The target is a PaaI family thioesterase from Actinomycetota.

Target sequence: MMAAFIPQSPFAVKLGIIAERLDADEVRLLLPWDPANTTIGDMVHGGATAALADVTVMAAAWAGADVPDDLRGVTTSMTVHYLAPARATDLIGVGRVLRRGKTLVNCDVDVVTPDGTAVAKAIATYKVG

Starting minibinder sequence: GRELERRLERLIRRAREANPSYHRLLVRFASAMLRRAKGEEERERIRREYIAAGSQNLRRILAYKARRAGQ

Predicted structure:
Amino acid sequence: MMAAFIPQSPFAVKLGIIAERLDADEVRLLLPWDPANTTIGDMVHGGATAALADVTVMAAAWAGADVPDDLRGVTTSMTVHYLAPARATDLIGVGRVLRRGKTLVNCDVDVVTPDGTAVAKAIATYKVG
Amino acid sequence: GRELERRLERLIRRAREANPSYHRLLVRFASAMLRRAKGEEERERIRREYIAAGSQNLRRILAYKARRAGQ
């Protein structure tokens, strides 16, 4: 399996998550609006928001990594704080590395709407290698 | 072989036009893995994996752009 910075898992593909920008200091992933990803009415499901955050953590951890011999990785923990509802909108996961150790990478993700409304904030640890 | 090498090169070129930061990371990882490969069979495996995953992501980028243009 190739490097995890590409959202290629069946679930990420099902959600349509796109790696829009993958700079070493910041990544941006997009969850397109889809009525299938709603909870009530046109509100984006909190689970879809969390999935975007998780994939964004992966992308952030790998975008700045030295290429290791072992490309396996996993999110070991993630906390998501839901700040505002999102209605009938794309979501953008903006991910950054807070700290990079040998194998453990601490990341934060801001989940925002295209107009900049803060929908969620996640803090996570990702294991590279 | 030569066929997979050409396909990977085409993917990389198309990625550069569609999403430069994705292109840069794709080239970085693919080059490193190909450089480390222990023989042609492993290089072929790496090419196939990168082509499959990279083509999927590019299709999603292009589909998203098309939907946005239709708004």
């Amino acid at each position: 399996m190739m490097a995890a910075f590409i959202p290629q898992s069946p679930f990420a593909v099902k959600l349509g998550i796109i790696a829009e920008r993958l700079d070493a200091d910041e990544v941006r992933l997009l969850l397109p609006w889809d009525p299938a990803n709603t909870t009530i009415g046109d509100m984006v499901h909190g689970g879809a928001t969390a999935a975007l955050a998780d994939v964004t953590v992966m992308a952030a951890a790998w975008a700045g990594a030295d290429v290791p011999d072992d490309l396996r990785g996993v999110t070991t923990s993630m906390t998501v704080h839901y700040l505002a509802p999102a209605r009938a909108t794309d979501l953008i996961g903006v991910g950054r590395v807070l700290r990079r150790g040998k194998t453990l990478v601490n990341c934060d993700v801001d989940v925002v709407t295209p107009d900049g409304t803060a929908v969620a904030k996640a803090i996570a640890t990702y294991k590279v290698g | 072989g030569r066929e997979l090498e050409r396909r990977l090169e085409r993917l990389i070129r198309r990625a550069r036009e569609a999403n430069p930061s994705y292109h840069r990371l794709l080239v970085r990882f693919a080059s490193a893995m190909l450089r480390r490969a222990k023989g042609e069979e492993e290089r072929e495996r790496i090419r196939r994996e990168y082509i499959a995953a990279g083509s999927q992501n590019l299709r999603r980028i292009l589909a998203y752009k098309a939907r946005r243009a239709g708004q």

All structures and effects on binding described here are computed predictions rather than measurements.

The first mutant is R36S, in the binder's second helix. R36 lies against target V67, hydrogen-bonds to the backbone of V67 and P68, and forms a salt bridge with D69. The mutation is predicted to be harmful, and the starting design remains the current lead. The mutant cannot be placed reliably on the target, probably because serine has neither the reach nor the charge to hold this loop.

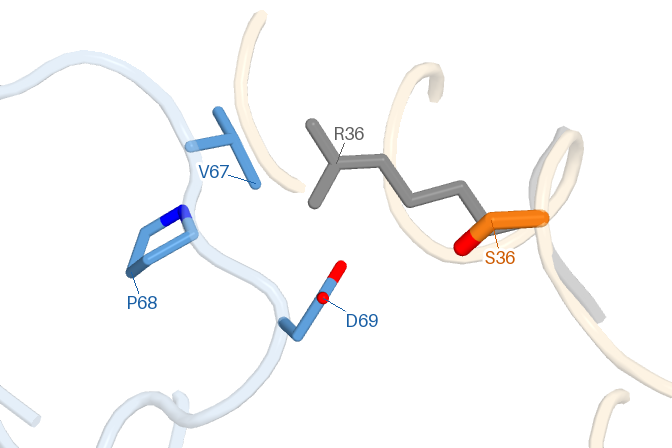
R36S beside target V67, P68 and D69, with the old side chain in gray, the new one in orange and target residues in blue. The close-ups each come from a single predicted structure, whose polar contacts are dashed; only those that persist from model to model count as bonds in the text.

R28Q changes an arginine two turns back, which donates hydrogen bonds to the backbone of target A63 and A65. Computed binding goes down, and no dependable binding mode emerges. A target helix ends here, and its exposed carbonyls may prefer a positive charge to a neutral amide.

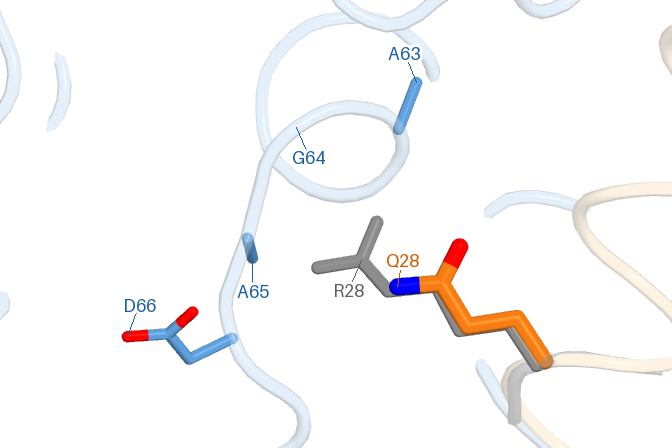
R28Q laid onto the earlier design's pose, with target A63, G64, A65 and D66.

In the binder's third helix, R60I replaces an arginine that touches target G16 and hydrogen-bonds to the backbone of P7 and I17. The swap is predicted to be tolerated, with no real gain, and is not kept. Isoleucine settles against target V13, G16 and I18, so nonpolar contact plausibly makes up for the missing bonds.

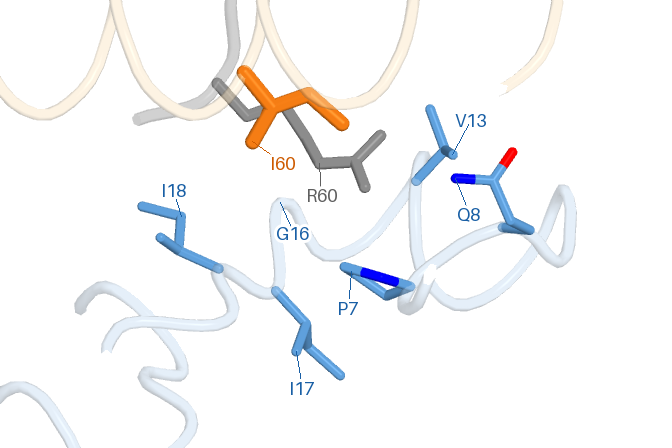
R60I among target P7, V13, G16, I17 and I18.

S21R alters a serine near the start of the second helix, which sits against target R21 and L22 and hydrogen-bonds to the L22 backbone. This mutant underperforms the current lead in silico by a wide margin. Its position on the target becomes uncertain. A long side chain probably cannot fit where the chains approach so closely, and its charge may also repel target R21.

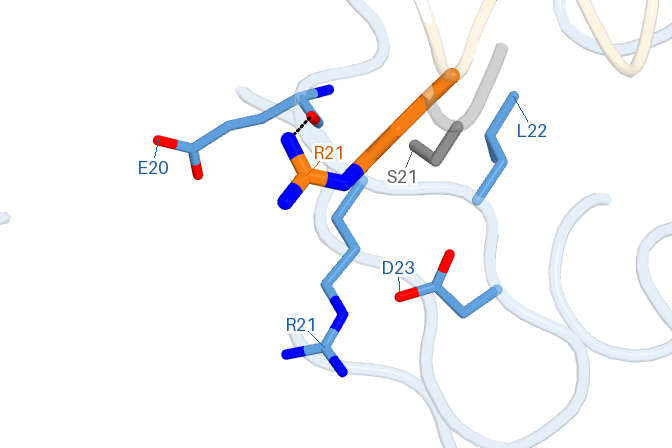
R21 of the S21R mutant next to target E20, R21, L22 and D23.

N19A removes an amide from the binder loop just before that helix, where N19 hydrogen-bonds to the backbone of target A19 and E20. The mutation is predicted to be harmless, though it is not carried forward. Alanine makes no lasting contact, binder Y22 loses target F5, and binder L25 loses target L22. A new hydrogen bond from binder N57 to target Q8 may offset those losses.

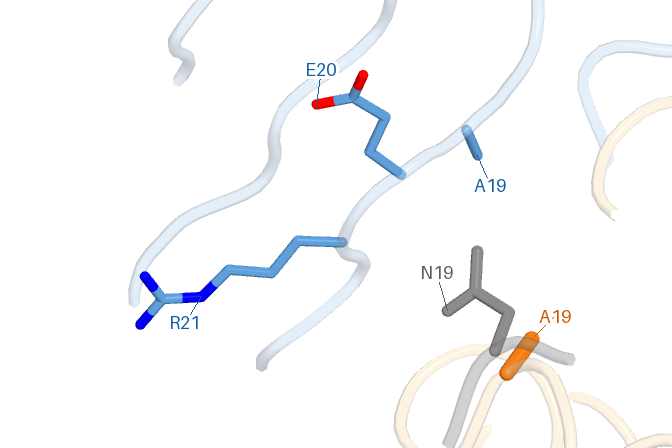
N19A opposite target A19, E20 and R21.

S21H puts a ring in place of the serine that bonds to the backbone of target L22. It is predicted to be damaging, although less so than arginine. Again the complex has no trustworthy arrangement. Since histidine is mostly neutral, the two mutants together suggest that bulk, or loss of the serine's hydrogen bond, is costly even without added charge.

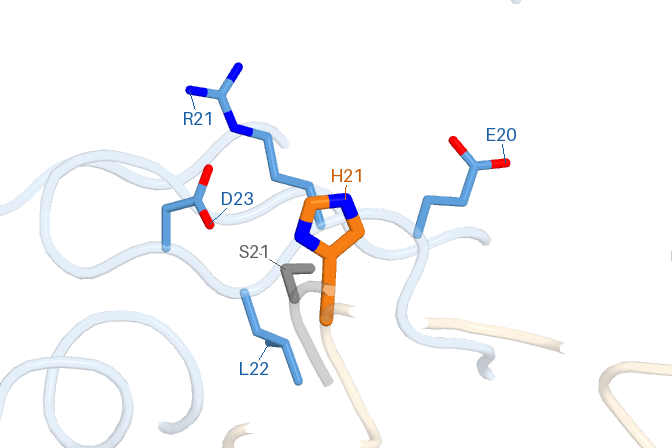
S21H with target E20, R21, L22 and D23.

R24G strips away the binder side chain that forms a salt bridge with target D23. Computed binding is about unchanged, and the current lead stays. Glycine has no regular partner on the target, binder L25 slips off target L22, and binder A53 picks up target F5. The salt bridge appears dispensable in this setting, as is common for charge pairs open to water.

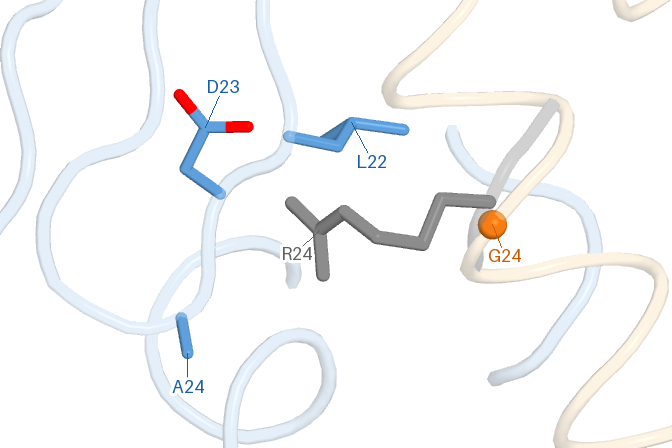
R24G near target L22, D23 and A24.

R28K exchanges the arginine bonded to the backbone of target A63 and A65 for a lysine. The mutant outperforms the starting design in silico and becomes the current lead. Lysine keeps the bond to A65 and rests against target V67, while binder R60 gains contact with target V13 and binder R24 loses its salt bridge. Taken with R28Q, this suggests that the site favors a positive charge, and that lysine delivers it with a better fit.

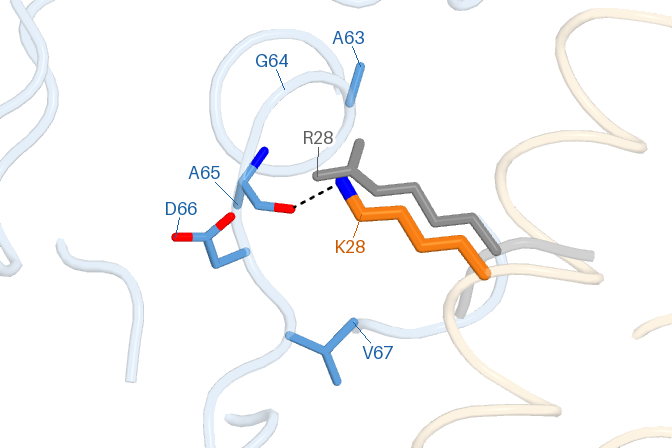
R28K alongside the target segment from A63 to V67.

On that background, L26Q changes a second-helix leucine with no consistent target contact. Computed binding drops. Glutamine reaches target F5, binder Y22 gains contacts with target I6 and A19, and the R24 salt bridge returns. However, binder R36 loses its salt bridge to target D69, and binder N19 and R60 lose bonds to the backbone of target E20 and P7, respectively. Leucine may help support the binder's helices, so that a polar replacement shifts the whole binding face.

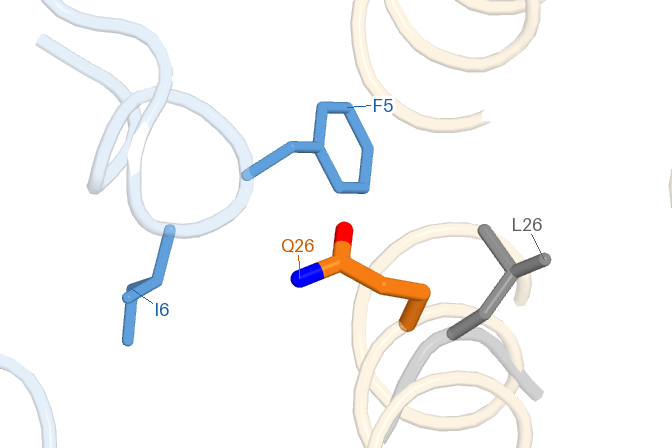
L26Q beside target F5 and I6.

R24I replaces an arginine that, in the current lead, hydrogen-bonds to the backbone of target L22 and A63. The change is predicted to be harmful. Isoleucine cannot form those bonds and finds no other stable contact. Glycine was tolerated when this arginine had a different role, so either the backbone bonds matter more than the earlier salt bridge, or a branched nonpolar side chain is awkward here.

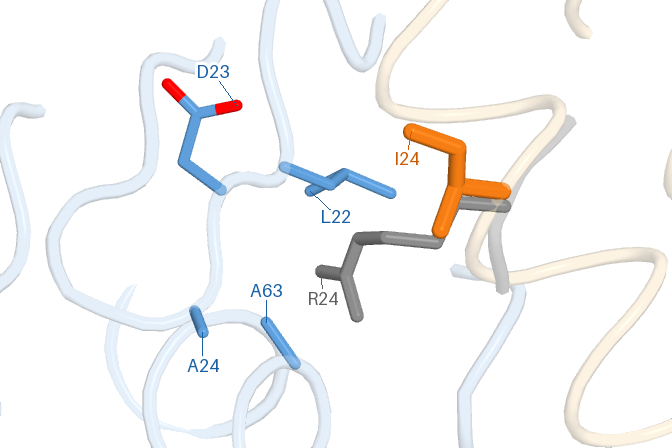
R24I with target L22, D23, A24 and A63.

H23A trims a second-helix histidine that does not regularly touch the target. Computed binding goes up, and the mutation joins R28K in the current lead. Alanine also stays clear of the target. Elsewhere, binder Y64 gains a hydrogen bond to target E20, while binder N19 loses its bond to that residue's backbone. These contacts do not explain the gain, though alanine's strong preference for helices might contribute.

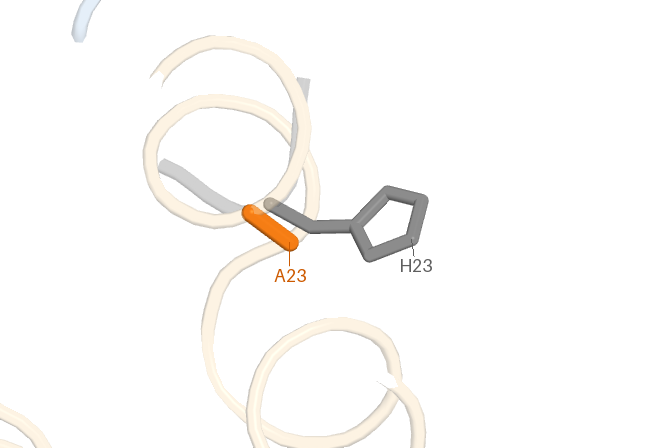
H23A on the binder, with no target residue close enough to be drawn.

R36A shortens the arginine that engages target V67, P68 and D69 to a methyl group. It underperforms the current lead in silico. Alanine loses hold of the loop, and binder L25 also parts from target F5. Because helix-friendly alanine is unfavorable here, as serine was, the likely cause in both cases is the loss of arginine's interactions.

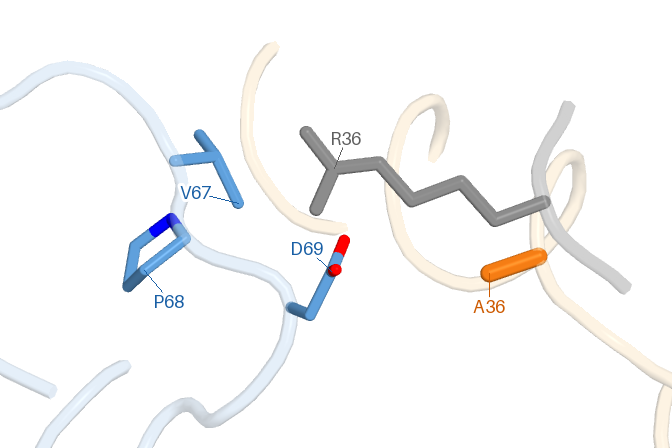
R36A facing target V67, P68 and D69.

L25Q puts a polar side chain where the binder's leucine nestles among target F5, L22 and A63. This is predicted to be advantageous, and the current lead now carries R28K+H23A+L25Q. Glutamine keeps the same neighbors and adds hydrogen bonds to the backbone of L22 and A63. Nearby, binder K28 bonds to the target A63 backbone and binder R24 pairs with target D23 again, although a few contacts from binder R24 and Y64 disappear. The seemingly greasy site offers polar backbone groups, which an amide probably satisfies without sacrificing fit.

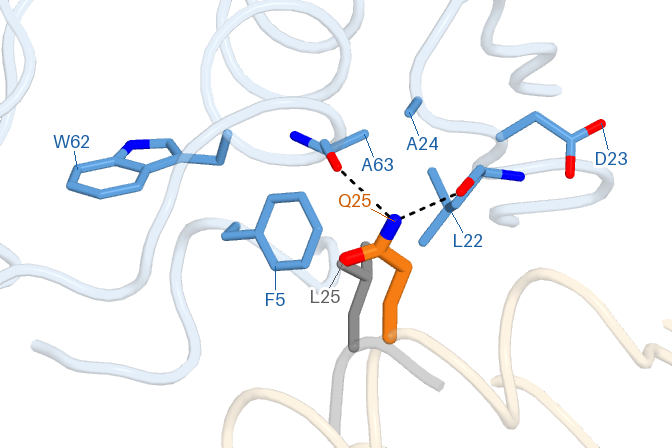
L25Q among target F5, L22, D23, W62 and A63.

R60V changes an arginine that now bonds to the backbone of target V13 and leans on G16 and I18. Computed binding falls. Valine touches only I18, and binder A53, Q56 and N57 lose their contacts with target Q8, V13 and A19, respectively. Valine may be too short to span the patch that isoleucine covered, although those mutations were made on different backgrounds.

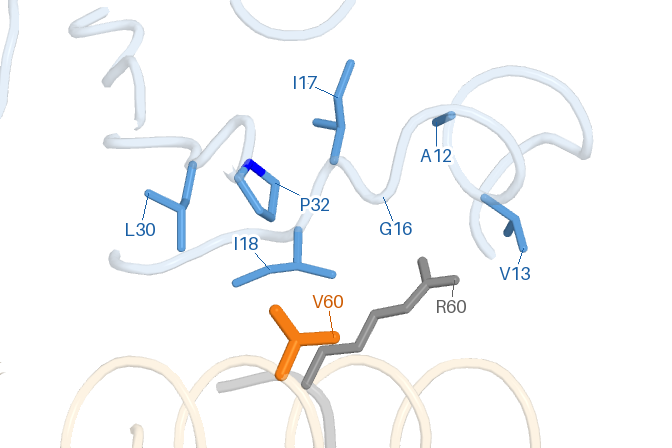
R60V near target V13, G16, I17, I18 and L30.

N19S shortens the binder's loop asparagine, which at this stage bonds only to the backbone of target A19. The mutation is predicted to be helpful and is added to the current lead. Serine bonds to the backbone of target E20 instead. Binder S21 gains contact with target D23, and binder Y22 and L26 meet target F5, as Y22 leaves target A19 and L22. A smaller polar residue may let the start of the helix seat more snugly.

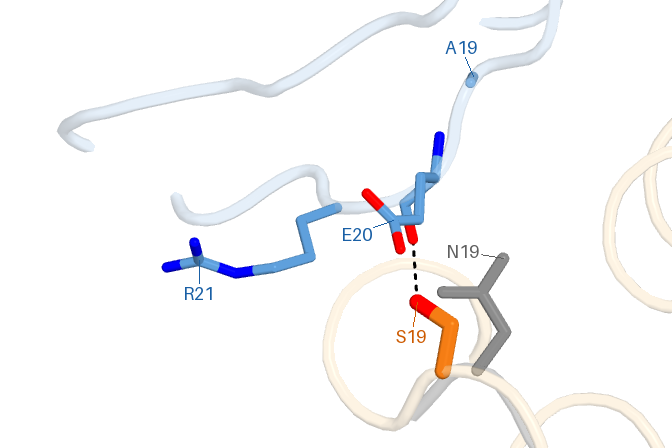
N19S against target A19, E20 and R21.

S19Q then lengthens that same side chain, replacing the serine bonded to the target E20 backbone. In silico, the mutant underperforms the current lead, so serine stays. Glutamine bonds to the backbone of both target A19 and E20, so the contacts alone do not account for the result. Fixing a longer, more flexible side chain in a narrow space may cost more than the added bond returns.

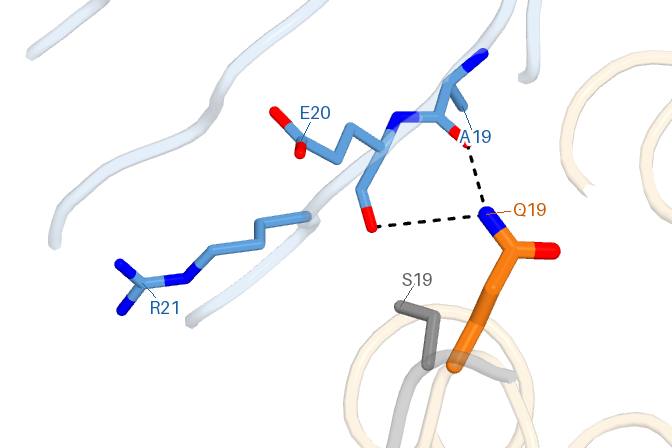
S19Q with target A19, E20 and R21.

E49R reverses the charge of a third-helix residue that rests against target M2. The reversal is predicted to be damaging. Arginine still touches M2, while binder Y50 loses target A3 and binder Y22 regains target A19 and L22. No clear cause stands out, but glutamate may help balance the charge of this arginine-rich binder.

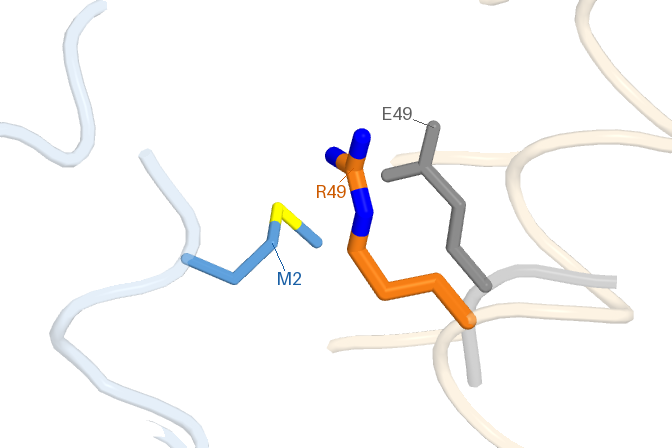
E49R beside target M2.

Y22F removes the hydroxyl from the binder tyrosine that lies against target F5 and I6. Computed binding holds about level, and the mutation is not adopted. Phenylalanine keeps both contacts and adds target L22, while binder R36 no longer rests against target V67. The aromatic ring seems to do the work, with little need for the hydroxyl.

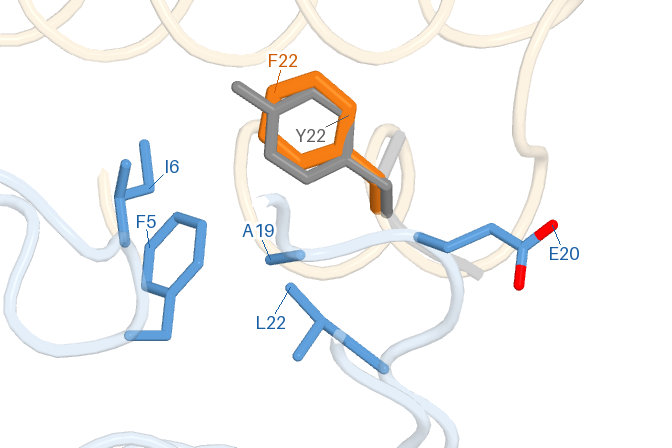
Y22F among target F5, I6, A19, E20 and L22.

The best design overall is N19S+H23A+L25Q+R28K, which far outperforms the starting design in silico and has a confidently predicted interface.

Its sequence is: GRELERRLERLIRRAREASPSYARQLVKFASAMLRRAKGEEERERIRREYIAAGSQNLRRILAYKARRAGQ

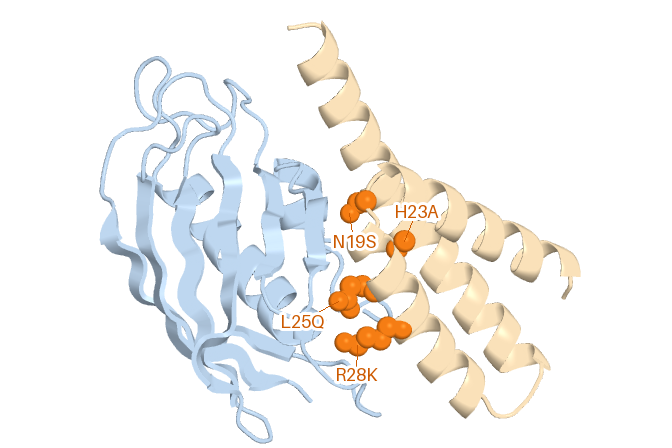
The whole final complex, with the target in pale blue, the binder in pale orange and side chains that differ from the start as orange spheres.

For this target, the predictions favor a binder that hydrogen-bonds to exposed backbone around a nonpolar patch. Along target E20 to D23, binder positions 19 and 21 do best with serine. Binder position 25 favors glutamine, linking the backbone of target L22 and A63 while touching F5. The target stretch from A63 to D69 favors long, positive side chains, with lysine at binder position 28 and arginine at 36. Either tyrosine or phenylalanine at binder position 22 covers target F5 and I6, and alanine is preferred to histidine at neighboring position 23.

In the modelled complex, binder F29, A32 and M33 cover the surface formed by target F5, W62, V67 and L71, and binder Y64 and R67 engage target D90, though none of these was varied. Binder position 60 appears to need enough length to span target V13 to I18, which arginine or isoleucine provides.

Above all, the predictions argue against bulk at binder position 21. They also disfavor shortening R36, a neutral amide at 28, glutamine at 19 or 26, isoleucine at 24, valine at 60 and charge reversal at 49. An added hydrogen bond seems to help only when the side chain that brings it also fits.